Client: My target is 2,3-bisphosphoglycerate-dependent phosphoglycerate mutase, a glycolytic enzyme from Streptococcus thermophilus. The site is a patch of helices and loops, and the binder is a nanobody, numbered sequentially along its chain.

Target: MVKLVFARHGESEWNKANLFTGWADVDLSEKGTQQAIDAGKLIKEAGIEFDKAYTSVLKRAIKTTNLALEASDQLWVPVEKSWRLNERHYGGLTGKNKAEAAEQFGDEQVHIWRRSYDVLPPKMDRDDEYSAHKDRRYASLDDSVIPDAENLKVTLERALPFWEDKIAPALKDGKNVFVGAHGNSIRALVKHIKKLSDDEIMDVEIPNFPPLVFEFDEKLNVVSEYYLGK

Starting binder: EVQLVESGGGLVQPGGSLTLSCAASGSITNFDIMAWYRQAPGKKRELVAGIYDGGTPYYMDSVKGRFTISRDNAKNSVYLQMNSLRAEDTAVYYCAALGVRSGKLPIYWGQGTLVTVSS

Computed backbone of the complex, before any changes:
Amino acid sequence: MVKLVFARHGESEWNKANLFTGWADVDLSEKGTQQAIDAGKLIKEAGIEFDKAYTSVLKRAIKTTNLALEASDQLWVPVEKSWRLNERHYGGLTGKNKAEAAEQFGDEQVHIWRRSYDVLPPKMDRDDEYSAHKDRRYASLDDSVIPDAENLKVTLERALPFWEDKIAPALKDGKNVFVGAHGNSIRALVKHIKKLSDDEIMDVEIPNFPPLVFEFDEKLNVVSEYYLGK
Amino acid sequence: EVQLVESGGGLVQPGGSLTLSCAASGSITNFDIMAWYRQAPGKKRELVAGIYDGGTPYYMDSVKGRFTISRDNAKNSVYLQMNSLRAEDTAVYYCAALGVRSGKLPIYWGQGTLVTVSS
């Protein structure tokens, strides 16, 4: 039996400011830093030992991963970063205040953009200061792969190869795995793991704290699911 | 900048149908999304349906299956086919164009067309 632990990054400065974040490379707030440390303390108290860790290429997730591993006395565990674990890209909403967007477009339009499986936000202008098309961390990717906007469906589609090629094989090999990522990227993987419908995933929330644990048998059937510290 | 003019509103009985039209003064392909909103008396303006420049639509749950949004890029027009109308559909219906801008998403509104569903 093997464990997969998901940790959504701690609160970011833009979570604190109520801004759509996505692929904007925003840092953790003071509270977010403490949440990451506390996640590591819960991991240590549970006696969970990892063989491998994965995270995105965004600093809030990377820092959360390192802080949690450090606080659980496992900082030496190999960490692999992948753009495939990045947060959902919010397109033209990136950096916009959520309450301000609701005043402009209406609560229902913003709700659909935030929660729907297959409705895209407006596209980001490729000249935007937050455009990934000009970011050297993505320079090896084909320009057609870099999104101008994503919904949860597209987020799952680009994350799924990393699950199939990296995370699932590690679990099948008897390895305990830590994944430090984002609210929507974790939701997408949870949809896949639990075989949730498009409607069912709309009701799933991934908090900044505490971490979510899945236990699997050797055939990758889910044996249990729980939050640490409950 | 664009001007949007709605037409096709009117009085209809419950269970009836109407088609709303929105004519744009310029190319609607300049906008990422064209949408219909409505505002009932004493209520906030709310989304009804939207359609991407590629033609993919989306709908509020309250109208899904009864309303169909479509676009004709050659005529710079957007349509809302409303079937199985109910009293709660009574509102002023507005056409909207949502642009793509970094950090600011401009929105342009029509003047509205009244739909009344009453026996």
């Amino acid at each position: 039996m093997v464990k997969l632990v998901f940790a959504r990054h701690g609160e970011s400065e833009w979570n604190k400011a109520n801004l759509f974040t996505g692929w904007a490379d925003v840092d953790l707030s003071e509270k977010g830093t403490q949440q990451a440390i506390d996640a590591g303390k819960l991991i240590k108290e549970a006696g969970i030992e990892f063989d491998k860790a994965y995270t995105s290429v965004l600093k809030r997730a990377i820092k959360t991963t390192n802080l949690a591993l450090e606080a659980s006395d496992q900082l030496w565990v190999p960490v692999e970063k992948s753009w495939r674990l990045n947060e959902r890209h919010y397109g033209g909403l990136t950096g916009k205040n959520k309450a301000e967007a609701a005043e402009q477009f209406g609560d229902e339009q913003v709700h659909i953009w935030r929660r729907s499986y297959d409705v895209l936000p407006p596209k980001m202008d490729r000249d935007d200061e937050y455009s990934a098309h000009k970011d050297r961390r993505y320079a090896s990717l084909d320009d057609s792969v870099i999104p101008d906007a994503e919904n949860l469906k597209v987020t799952l589609e680009r994350a799924l190869p990393f699950w199939e090629d990296k995370i699932a094989p590690a679990l099948k090999d008897g390895k305990n795995v830590f994944v430090g990522a984002h609210g929507n990227s974790i939701r997408a993987l949870v949809k896949h793991i639990k075989k949730l419908s498009d409607d069912e995933i709309m009701d799933v929330e991934i908090p900044n704290f505490p971490p979510l644990v899945f236990e699997f048998d050797e055939k990758l059937n889910v044996v249990s699911e729980y939050y640490l510290g409950k | 900048e664009v001007q949007l003019v709605e037409s096709g509103g009117g009085l209809v009985q419950p269970g009836g149908s109407l088609t709303l039209s929105c004519a744009a003064s310029g190319s609607i392909t300049n906008f990422d999304i064209m949408a219909w909103y409505r505002q009932a008396p004493g209520k906030k303006r709310e989304l009804v349906a939207g359609i991407y420049d590629g033609g993919t639509p989306y709908y509020m749950d309250s109208v899904k299956g009864r309303f169909t949004i479509s676009r004709d890029n050659a005529k710079n027009s957007v349509y809302l086919q409303m079937n199985s109308l109910r009293a709660e559909d009574t509102a002023v219906y507005y056409c909207a164009a949502l642009g793509v801008r970094s950090g600011k998403l401009p929105i342009y509104w029509g003047q509205g067309t009244l739909v009344t569903v009453s026996s």

Consultant: Every structure and binding outcome here is computed rather than measured.

Client: The start is our working design. Its L105, in CDR3, rests against target L93, F105 and P122, with a backbone hydrogen bond to Q104. Should I prioritize L to K at position 105?

Consultant: No particular reason; predicted binding is about the same, so leucine stays. Lysine finds no steady partner, but the pose shifts and binder Y52 gains contacts with target W113, P121 and P122, which may compensate.

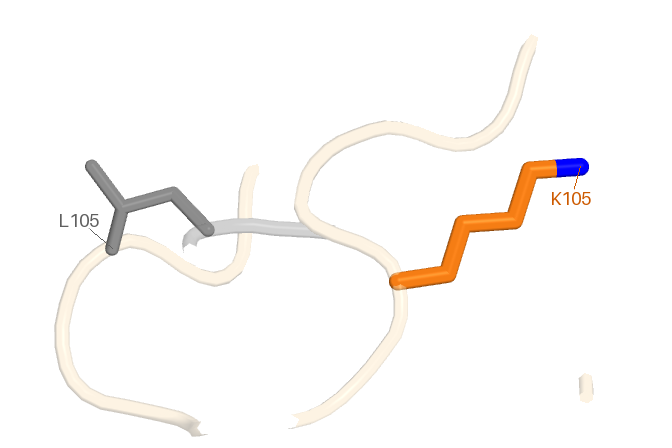
L to K at position 105, with the old binder overlaid on the new pose, the old side chain gray and the new orange; target residues, otherwise blue, are too distant to draw. Here and below, any dashes link polar atoms that lie close in one sampled model; a bond that most other predictions lack is treated as absent in the text.

Client: Binder D53, in CDR2, has no steady target contact. Is D to Y at position 53 at least as good as the working design?

Consultant: No, it is predicted to fall short. Tyrosine finds no partner either. CDR3 gains contacts, but binder D32 loses its hydrogen bond to target K123 and binder L105 leaves target L93, so the cost may be indirect.

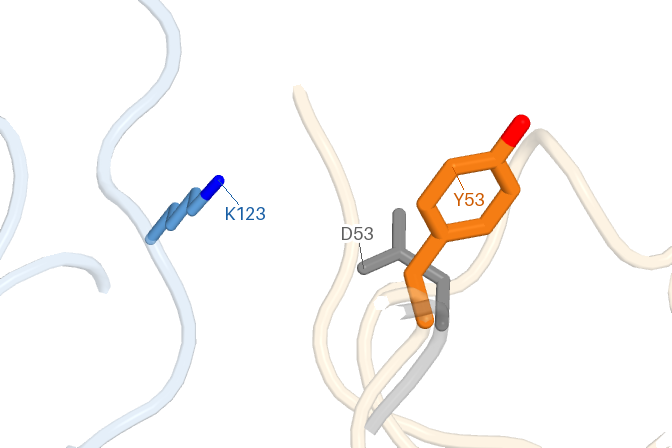
D to Y at position 53, with target K123.

Client: Y58, in CDR2, hydrogen-bonds to target Q109 and lies against I112 and V119. Weaker or stronger with Y to R at position 58?

Consultant: Neither, by prediction, so tyrosine stays. In a shifted pose, arginine keeps target I112 and V119 and trades Q109 for a salt bridge with D118, apparently an even exchange.

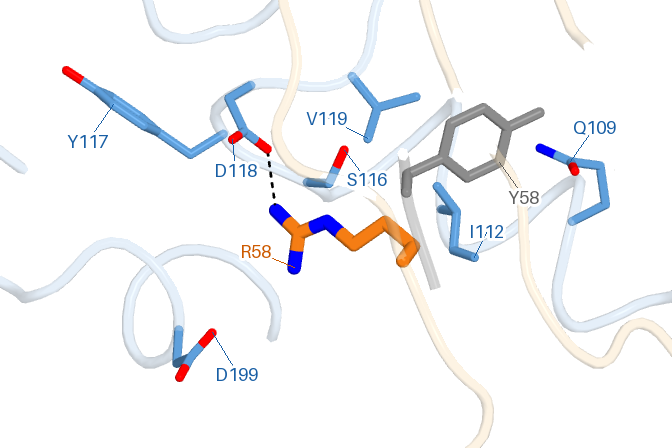
Y to R at position 58, with target Q109, I112, D118 and V119.

Client: Y52, in CDR2, touches target V119 and L120 and hydrogen-bonds to the L120 backbone. True or false: Y to F at position 52 weakens binding.

Consultant: True, predicted binding is far weaker, and no reliable pose emerges. Phenylalanine lacks the hydroxyl, so a bulky ring with no hydrogen-bonding group may suit this loop poorly.

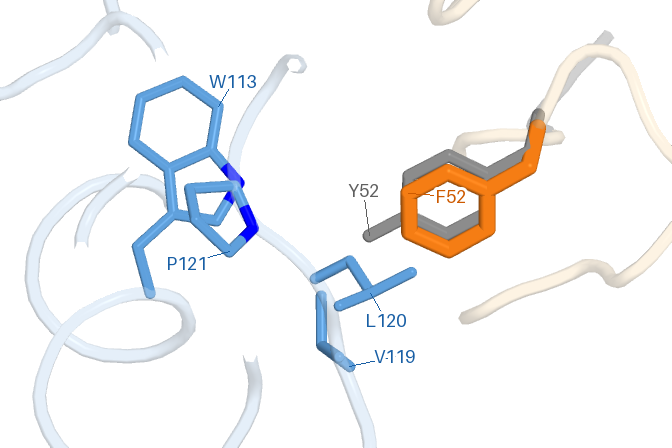
Y to F at position 52, with target W113, V119, L120 and P121.

Client: I107, in CDR3, sits against target Q104 and F105. Should I prioritize I to Y at position 107?

Consultant: No, expected binding falls sharply. The binder cannot be placed with confidence, so I can only suspect that the ring is too large here.

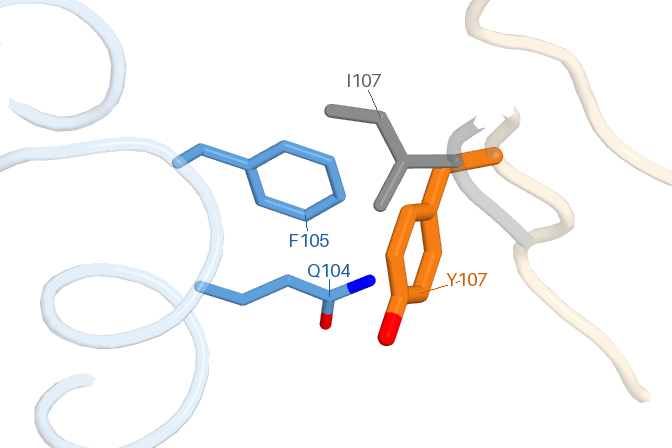
I to Y at position 107, with target Q104 and F105.

Client: Back to binder Y52, beside target V119 and L120. Does Y to W at position 52 clear the working design's bar?

Consultant: Probably not, according to the prediction. Tryptophan hydrogen-bonds to the backbone of target L120 and P121 and touches K123. Its bulk may disturb the fit: binder M60 leaves target E108, and binder R101 nears the like-charged target K123.

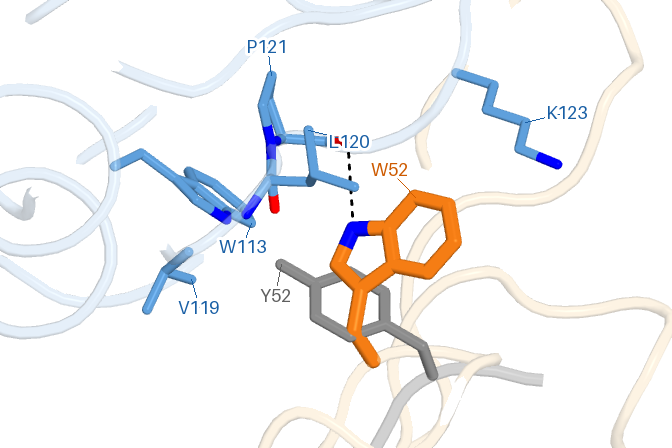
Y to W at position 52, with target L120, P121 and K123.

Client: And I to Q at position 107, replacing the isoleucine against target Q104 and F105: weaker or stronger?

Consultant: Weaker, as modelled. Glutamine hydrogen-bonds to the target Q104 backbone but loses F105, and the pose shifts. Together with the tyrosine result, this suggests a preference for a modest aliphatic side chain.

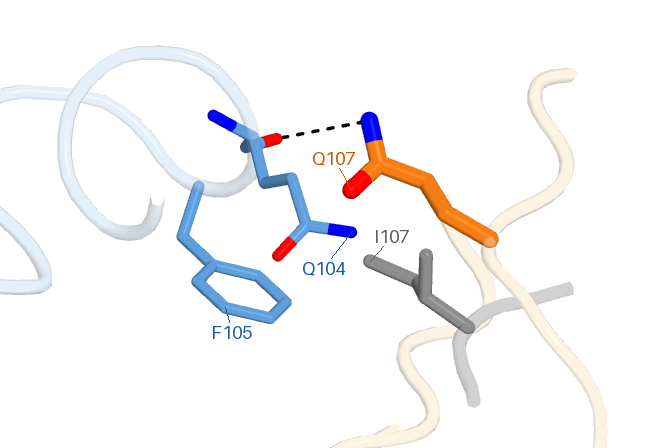
I to Q at position 107, with target Q104 and F105.

Client: L98, in CDR3, contacts target F105 and W113. True or false: L to I at position 98 binds less tightly than the still unchanged working design.

Consultant: False; predicted binding is slightly tighter, and the substitution is kept. Isoleucine contacts only target F105 in this model. Branching nearer the backbone may fit better, though the contacts don't explain the gain.

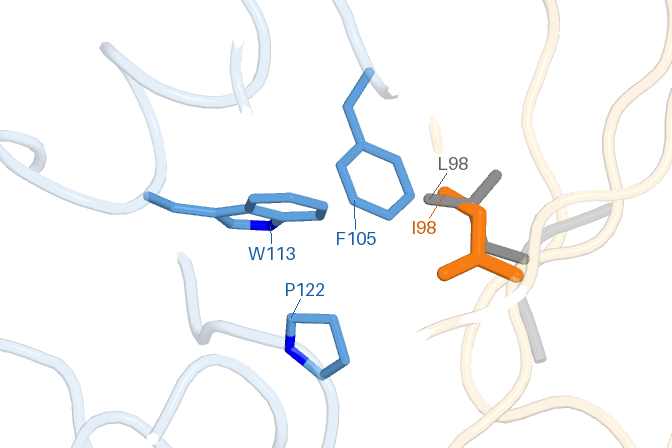
L to I at position 98, with target F105, W113 and P122.

Client: R101, in CDR3, has no lasting contact with the target. Does R to L at position 101 deserve priority?

Consultant: Yes, computed binding rises slightly, making this the working design. Leucine only grazes target D125, so removing arginine may matter more than any new packing.

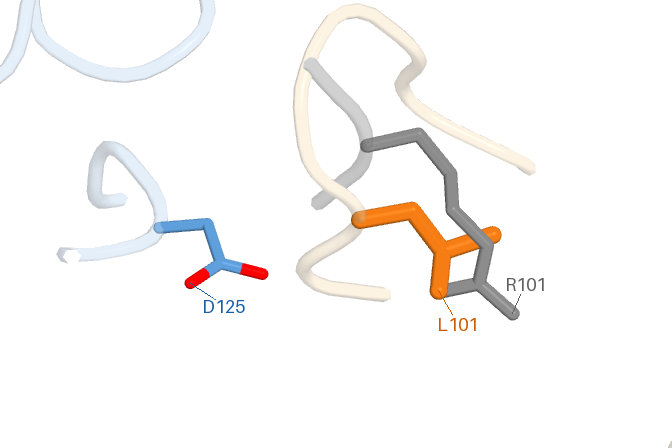
R to L at position 101, with target D125.

Client: Its neighbor V100 now leans on target K123 and D125. Is V to A at position 100 at least as good?

Consultant: Yes, it roughly matches in predicted binding, though valine stays. Alanine just brushes target K123, while binder Y37, Y52 and M60 gain packing that may offset the loss.

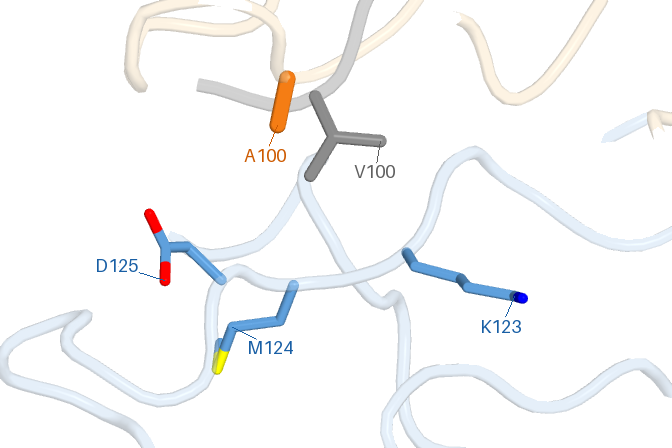
V to A at position 100, with target K123, M124 and D125.

Client: S102, in CDR3, lightly touches target D125, D127 and D128. Weaker or stronger with S to R at position 102?

Consultant: Stronger in the prediction, so it carries forward. Arginine only skims target D125, while binder Y37 gains packing with target F105, and binder Y52 with target V119. Positive charge might suit this acidic loop, but no salt bridge appears and the effect could be indirect.

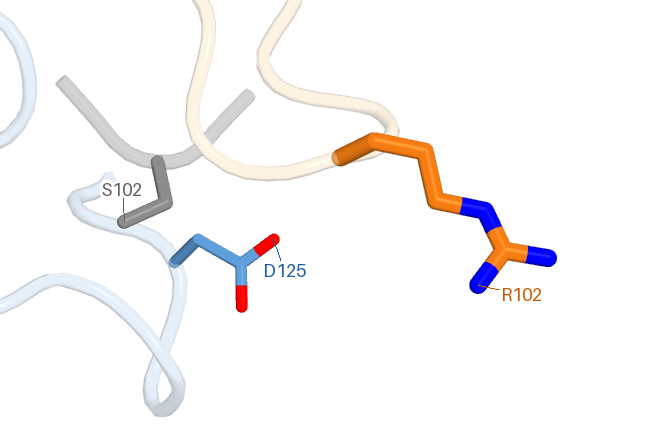
S to R at position 102, with the old binder overlaid on the new pose and target D125 drawn.

Client: Binder I98 rests on target F105. True or false: going back, I to L at position 98, loosens binding.

Consultant: True, modelled binding is weaker, so isoleucine stays. Leucine reaches both target F105 and W113, and binder R102 gains a salt bridge with target D127, but binder M60 and V100 lose contacts. Both comparisons favor isoleucine, perhaps for its shape.

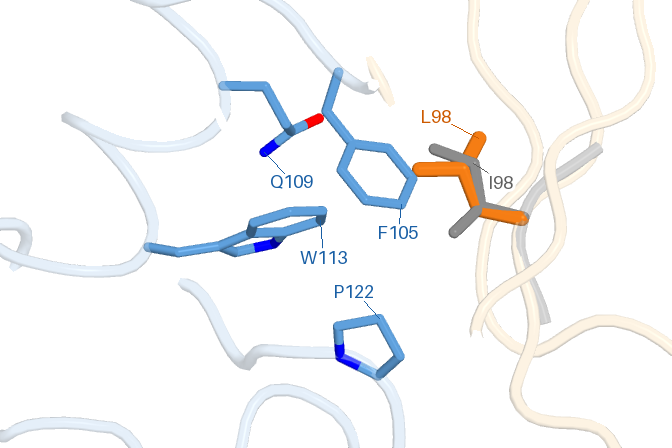
I to L at position 98, with target F105, Q109, W113 and P122.

Client: P106, in CDR3, scarcely reaches target Q104. Should I prioritize P to L at position 106?

Consultant: Yes, expected binding rises slightly, and it joins the working design. Leucine makes glancing contact with target Q104 and F105. That little extra nonpolar surface, or a freer backbone, may help.

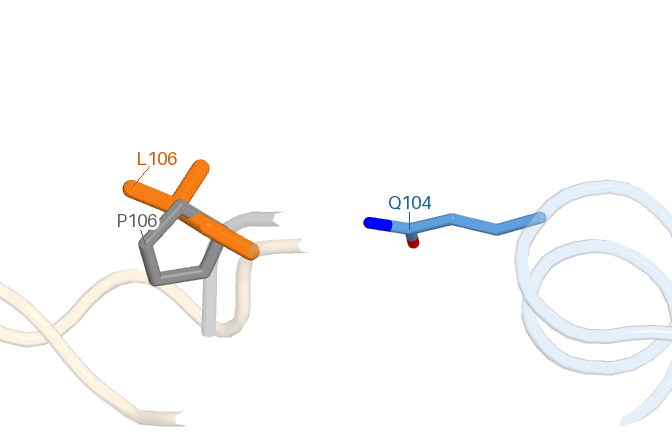
P to L at position 106, with target Q104.

Client: Binder Y52 now lies against target L120 without its earlier hydrogen bond. Does Y to T at position 52 clear the bar?

Consultant: Yes, it is predicted to surpass the working design, and replaces it. Threonine hardly touches target V119 and L120, but binder D32 and D53 gain salt bridges with target K123, and binder T56 meets target D118. Unlike the rings, a small polar residue may let its neighbors settle closer.

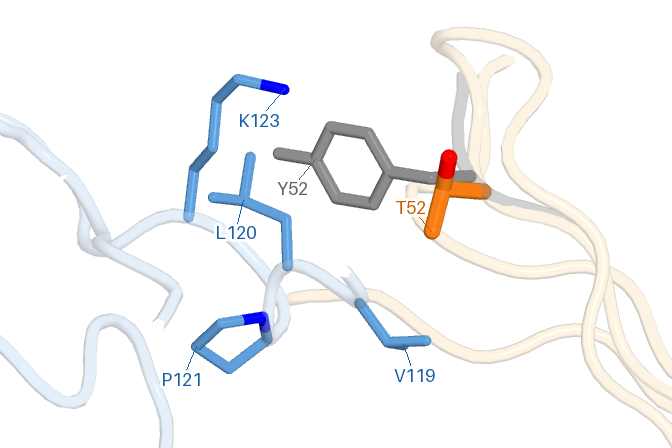
Y to T at position 52, with target V119, L120, P121 and K123.

Client: Binder R102 still only skims target D125. Weaker or stronger with R to G at position 102?

Consultant: Neither, as computed, and arginine is retained. Glycine has no steady contact, and binder G103 loses its backbone hydrogen bond to target D125. Positive charge therefore seems dispensable here, at least in this design.

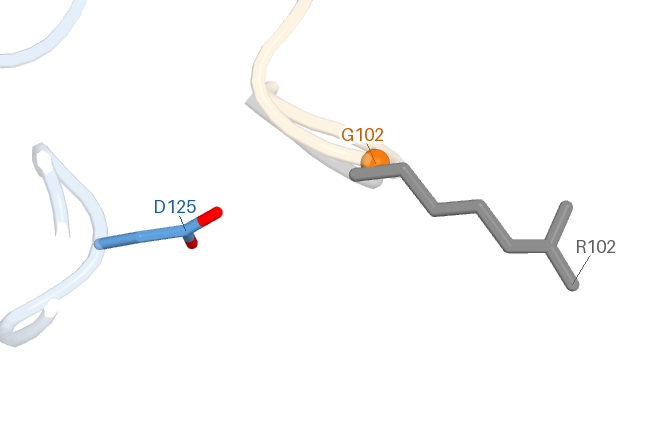
R to G at position 102, with target D125.

Client: Binder V100 now merely brushes target G92, P122, K123 and D125. True or false: V to A at position 100 weakens this design.

Consultant: False; predicted binding is roughly equal, and valine remains. Alanine keeps the same faint contacts. Binder D32 loses its salt bridge while CDR3 backbone hydrogen bonds rearrange, changes that apparently balance.

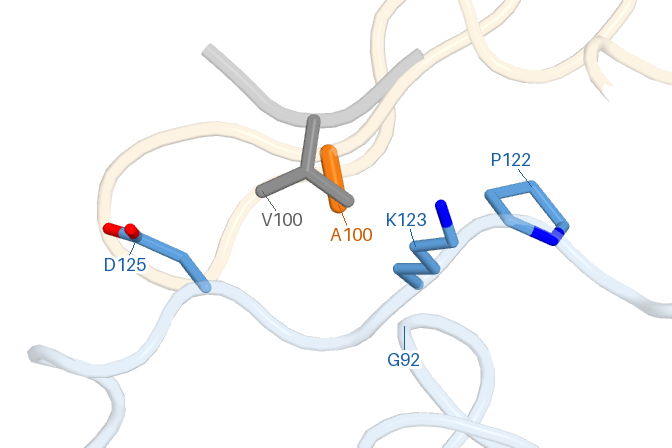
V to A at position 100, with target G92, P122, K123 and D125.

Client: Which design is best overall?

Consultant: The one combining T52, I98, L101, R102 and L106. It is predicted to bind far better than the start, with a confidently modelled interface.

Final binder: EVQLVESGGGLVQPGGSLTLSCAASGSITNFDIMAWYRQAPGKKRELVAGITDGGTPYYMDSVKGRFTISRDNAKNSVYLQMNSLRAEDTAVYYCAAIGVLRGKLLIYWGQGTLVTVSS

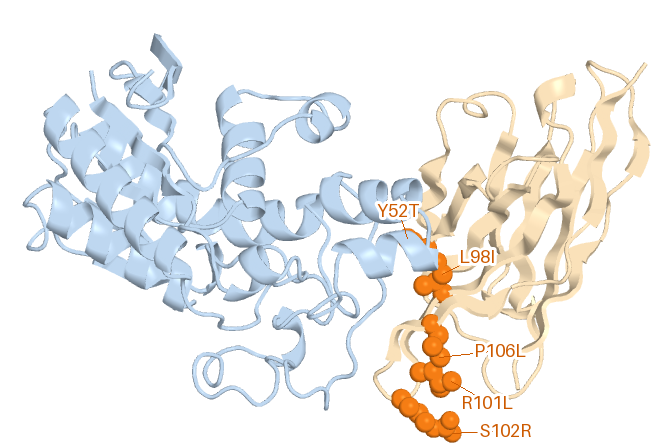
The final complex, with the target pale blue, the binder pale orange and side chains differing from the start as orange spheres.

Client: So what does this target want from a binder?

Consultant: The predictions favor aliphatic side chains at binder positions 33, 98, 105 and 107, covering target F105, W113 and P122. Isoleucine is preferred at 98 and 107, while 105 tolerates lysine with a shifted pose. Binder Y37, L47, Y58 and M60 line the helical part of the site, with arginine an even swap at 58.

Along the loop, the models favor a small polar threonine at binder position 52, with acidic D32 and D53 pairing with target K123. Leucines at binder positions 101 and 106 help slightly, and 100 and 102 can shrink at little cost. The predictions argue against phenylalanine and probably tryptophan at 52, tyrosine at 53, and tyrosine or glutamine at 107.